Client: The site I'm looking at has a phenylalanine on a strand, with charged residues in the loops around it. What can an antibody Fv do with that?

The target is a DUF1918 domain-containing protein from Nocardioidaceae: MDNEPNVILRGGPADGEVRRLPELGEPMPYEDEGGGSITYFDTGETAEQAGVALRVYEPHRRPG

My starting design is: VH: QVQLLQSGAELVRPGSSVKISCKASGYTFTNDEMHWVKQRPGQGLEWIGQINLDDGTTHYNGNFRDKATLTADKSSSTAYMHLSSLTSEDSAVYFCAREDPRTLSMAYWGQGTLVTVSA VL: DIQMTQSPASLSVSVGETVTITCRASENIRLLLIWYQQKQGKSPQLLVYAASKLADGVPSRFSGSGSGTQYSLKINSLQSEDFGSYYCQHFYDDPLTFGAGTKLEIK

The predicted pose of the binder on its target:
């Protein structure tokens, strides 16, 4: 409940990672190891992992 | 706060070219992407392209591939747009706009530069 | 290219009315839909991002909704400062495209 994840990242450098975002829908900026940046966005899809519903975020397809 | 200051209005003849500047200042949680947008008088918005102010990488709307060239000077945080072979169809206000990765939008806009192409 | 079909093209309304502007994308843009407000003679300003999130300082009488290919902007209890033009835009793929705009005029 308090730290239960609500997001799963699909694709990109953070593929498979889960997060707890304070507010779903907000884009999630991500800095990769090389100092480059990519933003994950809420796809509106839901996935289940170990009985927990997770909103699917994916890397923004546009250049960044 | 991010501020974008564009160069002044241009009155030019058909067949000539212009170069518009857009100087970025201030700090925010933005990426380095600068967009350019065309608005003809009394009409809507049309995306021209974008340039990364850090590495100079460009992406263009195909409709502007032979019209616009985007460049940047990283040391001065200034983006440039060169418009070539001007016709009356190029008369418009041109905006620069800075992307914000926290909103995935063109969150900050310059004041616009009016280009008038007149014989 | 993704086409954004925005309607209506213009609307004449009175202060206090509720208006809805719609925007249809030619393909699924996955909530990457933005609304801008542009007052006469001014630059566009970010109003809504991610289909439904209000930009900082935007009054709660504005709301965005939709998914997939269909999106809407609603203005409840319209105020005098809300008159101007509204544009939707997708931020999903290249090229970025805008709707043709909706001019909101005082009746």

Consultant: That ring, Phe41, offers a flat, nonpolar surface, and the starting light chain covers it with an arginine and a leucine. All structures and binding effects here are computed, not measured. I mark binder residues HC or LC, for heavy or light chain, numbered sequentially along each; unmarked residues are the target's. Each trial is compared with the reference, the best design so far.

Client: What happens with HC P101T + LC L32P?

Consultant: Computed binding goes down sharply. HC Thr101 only grazes the target, as the proline did, and LC Pro32 still meets Phe41. The contacts explain little, though a new proline could strain CDR-L1.

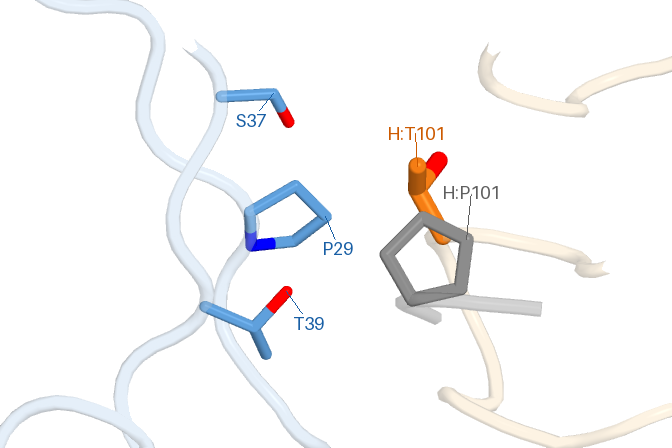
HC P101T near Pro29, Ser37 and Thr39, with the old side chain gray, the new one orange and target residues blue. Throughout, dashed lines are the polar contacts of just the one model drawn; the text follows the consensus of the predictions, so the two can differ.

Client: And HC L104T + LC L31F?

Consultant: It ranks much lower. HC Leu104 lay against Pro27, Thr39 and His60, while LC Leu31 brushed Asp42, Thr43 and Gly44. The mutant cannot be placed reliably, so its contacts are unknown and neither mutation can be singled out.

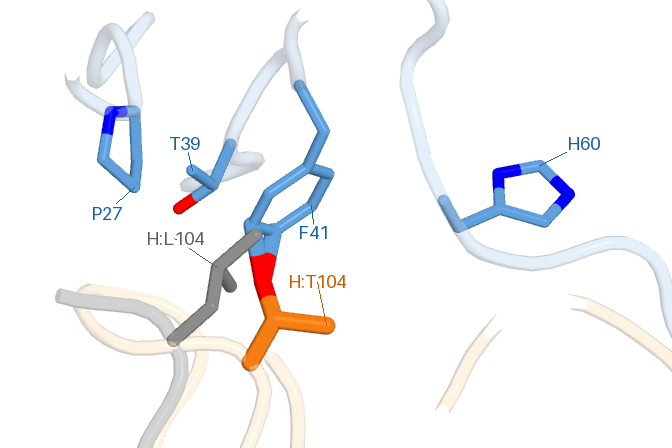
HC L104T with Pro27, Thr39, Phe41 and His60.

Client: What about HC P101E + LC F91G?

Consultant: Computed binding goes down a long way. LC Phe91 rested against His60 and hydrogen-bonded to it through its backbone; the glycine bonds to Arg62 instead. HC Glu101 finds no lasting partner, and HC Leu104 also loses His60. New salt bridges elsewhere apparently cannot compensate.

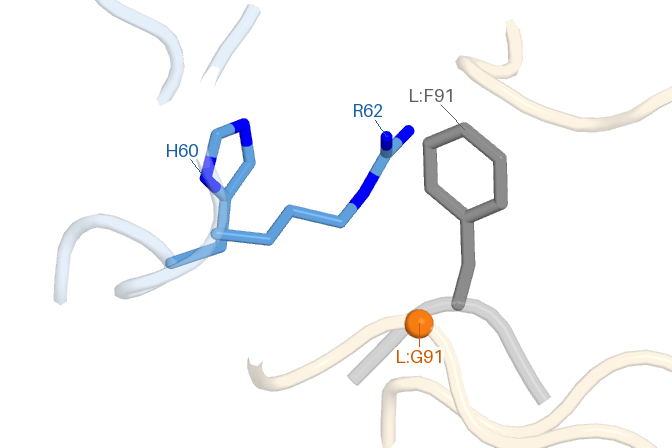
LC F91G with His60 and Arg62.

Client: How does HC L104F do alone?

Consultant: It ranks far lower. The ring keeps Thr39 and His60 but loses Pro27, as does LC Tyr49. I infer that this spot in CDR-H3 needs leucine's shape, and that hydrophobic bulk is not enough.

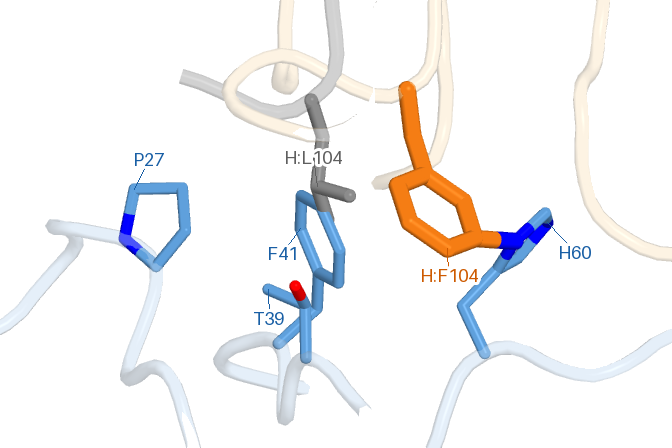
HC L104F with Pro27, Thr39, Phe41 and His60.

Client: What does HC Q50R do?

Consultant: Computed binding goes up, and this becomes the reference. The glutamine's hydrogen bond to Arg62 disappears, and the arginine has no consistent partner in this model. LC Tyr92 gains Phe41 while HC His59 leaves Pro63, so the benefit may be indirect.

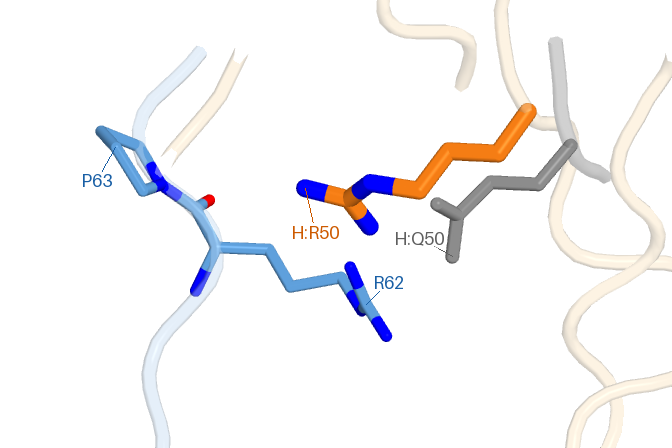
HC Q50R with Arg62 and Pro63.

Client: Building on that, LC R30K?

Consultant: It ranks higher and is carried forward. In the reference, LC Arg30 touches Thr43 and forms a salt bridge with Glu58. Lysine keeps both and adds Phe41. Its slimmer tip may let the chain settle against the ring, despite the like charge of Arg10 nearby.

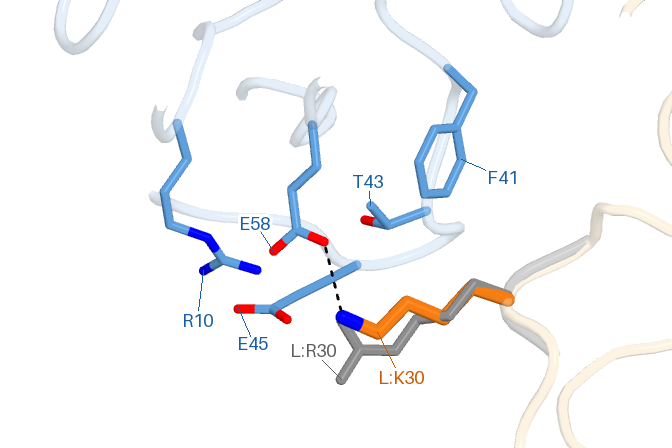
LC R30K with Arg10, Phe41, Thr43, Glu45 and Glu58.

Client: How about LC L32Q + LC Y92L?

Consultant: Computed binding goes up, so both mutations join the reference. LC Gln32 keeps leucine's contact with Phe41 and adds a hydrogen bond to the Asp42 backbone. LC Leu92 sits against Phe41, which the tyrosine only skims in the preceding model. LC Lys30 also clears Arg10. Either mutation could be responsible.

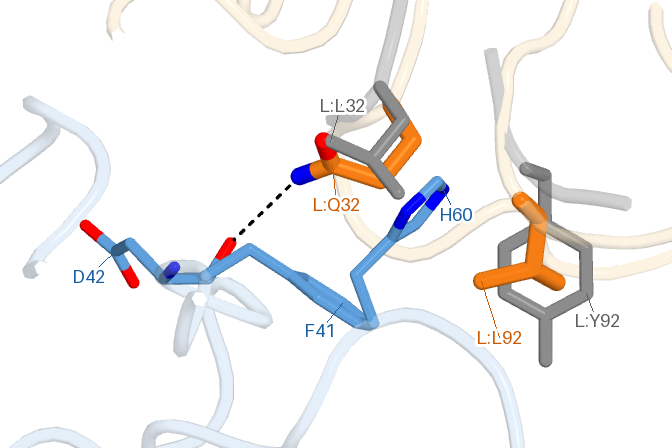
LC L32Q + LC Y92L with Phe41, Asp42 and His60.

Client: And LC K30L?

Consultant: That ranks much lower. Leucine still touches Phe41 but loses Thr43 and the Glu58 salt bridge, and HC Glu99 switches from Arg61 to Arg62. With arginine and lysine both able to pair with Glu58, a positive tip probably matters here.

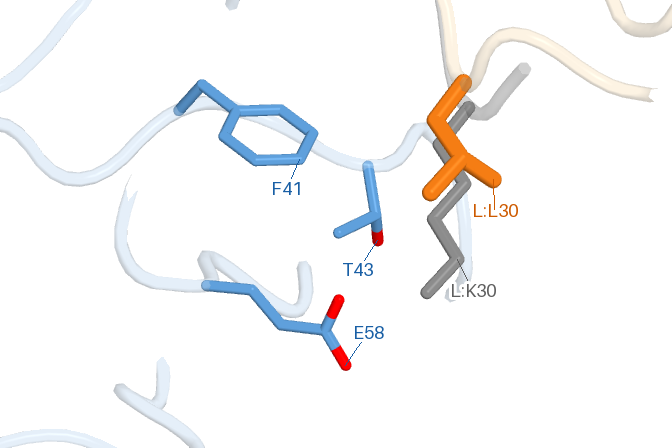
LC K30L with Phe41, Thr43 and Glu58.

Client: What comes of HC P101V + HC L104N?

Consultant: Computed binding goes down. HC Val101 gains His60 and a backbone hydrogen bond to Thr39, but HC Asn104 holds only Phe41 and His60, giving up leucine's Pro27 and Thr39. The binder shifts, and LC Tyr49 loses Glu26. A polar amide may suit this patch poorly, though the valine could contribute.

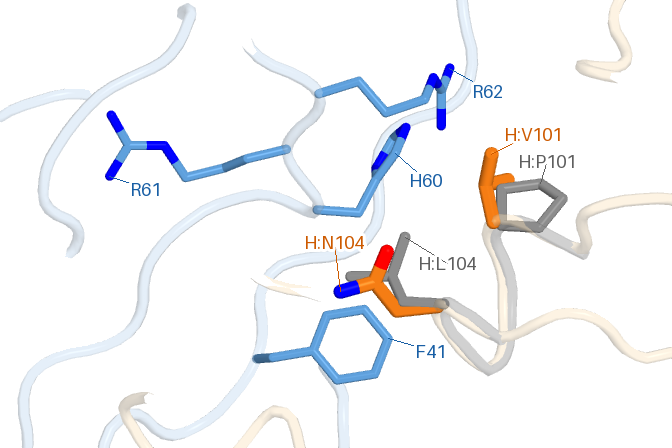
HC L104N + HC P101V with Phe41, His60, Arg61 and Arg62, the old binder overlaid on the new pose.

Client: What about HC H35D + LC Q32I?

Consultant: The pair ranks far lower. HC His35 was only just in reach of Arg61, and aspartate forms no stable contact. LC Ile32 moves from Phe41 to His60, and its side chain cannot make glutamine's hydrogen bond to Asp42. That is a plausible cost, but so is the new charge.

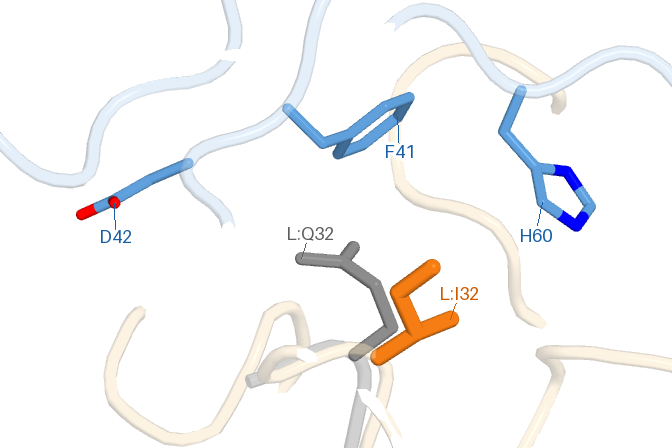
LC Q32I with Phe41, Asp42 and His60.

Client: And removing a hydroxyl, with LC Y49F?

Consultant: Computed binding stays about level, and the reference keeps its tyrosine. This framework ring still lies against Pro27 but loses Glu26, hydrogen bond included. That bond seems to add little, perhaps because water serves the glutamate equally well.

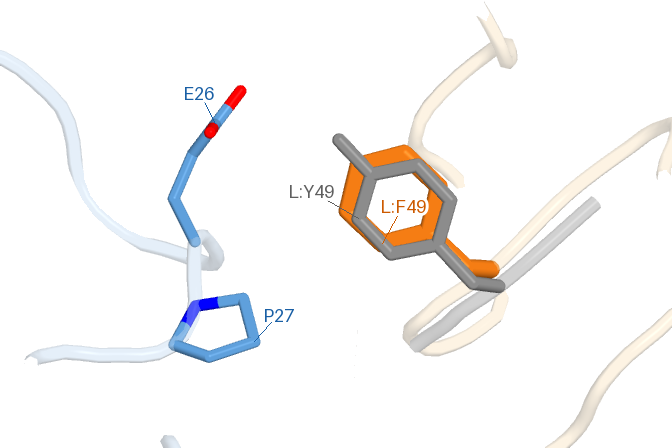
LC Y49F with Glu26 and Pro27.

Client: How does HC P101S + LC K53F fare?

Consultant: It ranks much lower. HC Ser101 gains a backbone hydrogen bond to Thr39. LC Phe53 still covers Gly25 and Glu26, but lacks lysine's salt bridge to Glu23 and hydrogen bond to the Leu24 backbone. I suspect this acidic loop needs the amine, though the mutations are not separated.

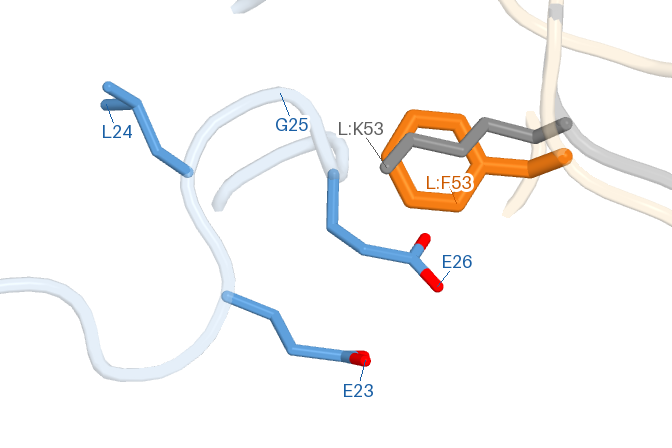
LC K53F with Glu23, Leu24, Gly25 and Glu26.

Client: What does HC R102Y give?

Consultant: Computed binding goes down. The arginine merely brushed Glu26 and Pro27, whereas tyrosine hydrogen-bonds to the first and leans on the second. Those contacts don't explain the drop; losing a positive charge near an acidic loop might.

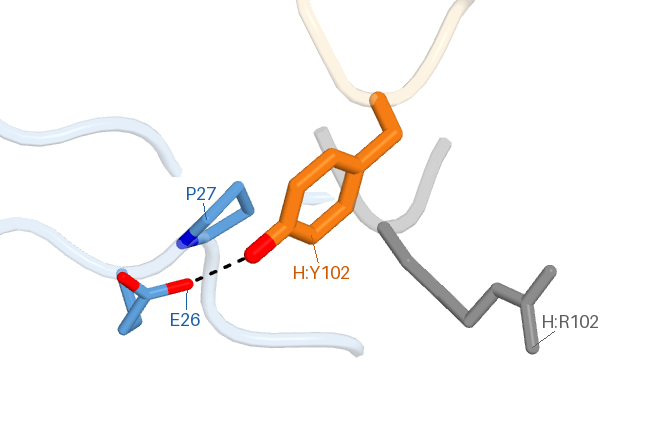
HC R102Y with Glu26 and Pro27.

Client: And LC L92W?

Consultant: It ranks far lower. Tryptophan still meets Phe41, but the binder shifts: LC Gln32 loses its bond to Asp42, and HC Glu99 trades Arg61 for Arg62. The indole is probably too bulky to share this space.

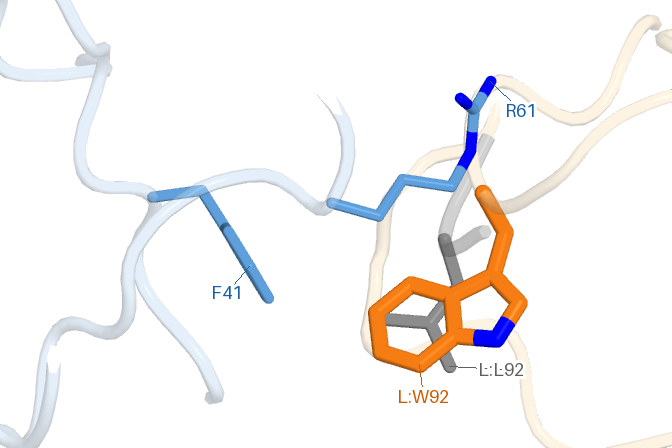
LC L92W with Phe41 and Arg61.

Client: What about HC R50Q + HC L104M?

Consultant: Computed binding goes down. In the current reference, HC Arg50 lies against Arg61 despite their like charges. Glutamine drops that contact, and the salt bridge from HC Glu99 to Arg61 goes too. HC Met104 keeps Pro27, Thr39 and His60 but misses Phe41. The reversal fits arginine's earlier gain, although methionine may share the cost.

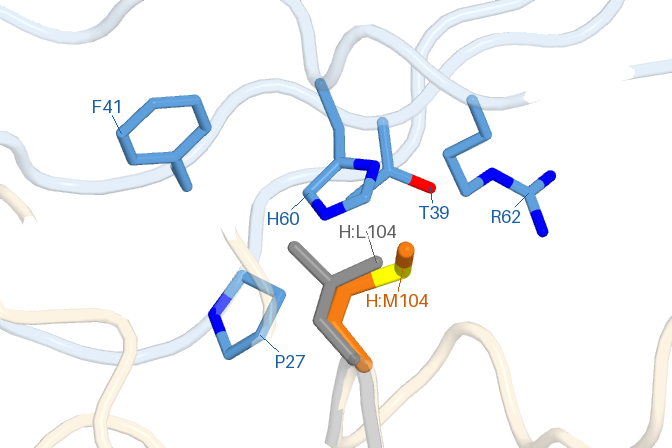
HC L104M with Pro27, Thr39, Phe41, His60 and Arg62.

Client: And HC P101R?

Consultant: It ranks about the same, leaving the reference unchanged. Arginine exchanges proline's faint contacts with Pro27 and Thr39 for a hydrogen bond to Ser37. Proline thus looks replaceable, which hints that the earlier losses involving this position came from the accompanying mutations, without proving it.

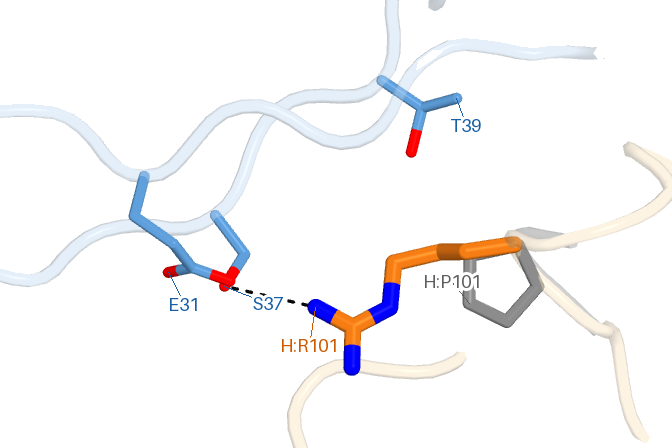
HC P101R with Glu31, Ser37 and Thr39.

Client: Which design is best overall?

Consultant: The one carrying HC Q50R + LC R30K + LC L32Q + LC Y92L. It ranks far higher than the start, with a confidently predicted interface.

Its sequence is: VH: QVQLLQSGAELVRPGSSVKISCKASGYTFTNDEMHWVKQRPGQGLEWIGRINLDDGTTHYNGNFRDKATLTADKSSSTAYMHLSSLTSEDSAVYFCAREDPRTLSMAYWGQGTLVTVSA VL: DIQMTQSPASLSVSVGETVTITCRASENIKLQLIWYQQKQGKSPQLLVYAASKLADGVPSRFSGSGSGTQYSLKINSLQSEDFGSYYCQHFLDDPLTFGAGTKLEIK

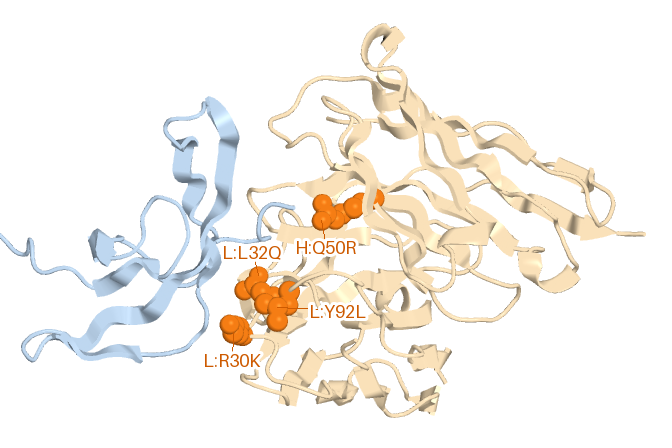
The final complex, with the target pale blue, the binder pale orange and side chains that differ from the start as orange spheres.

Client: So what does this target want from a binder?

Consultant: The predictions favor surrounding Phe41 with side chains of moderate bulk. That means leucine at HC 104, also spanning Pro27, Thr39 and His60; a positive residue at LC 30, preferably lysine, reaching Glu58; and glutamine at LC 32, bonding to the Asp42 backbone, paired with leucine at LC 92.

Around that center, they favor HC Arg50 and HC Glu99 beside Arg61, and a retained HC Arg102 near Glu26. LC Phe91 against His60 and LC Lys53 at Glu23 also look worth keeping, though each was changed only in a pair. HC 101 tolerates arginine, and LC 49 can do without its hydroxyl.

Avoid phenylalanine at HC 104, tryptophan at LC 92, and trading the positive side chains for uncharged ones. An extra hydrogen bond does not by itself raise computed binding here.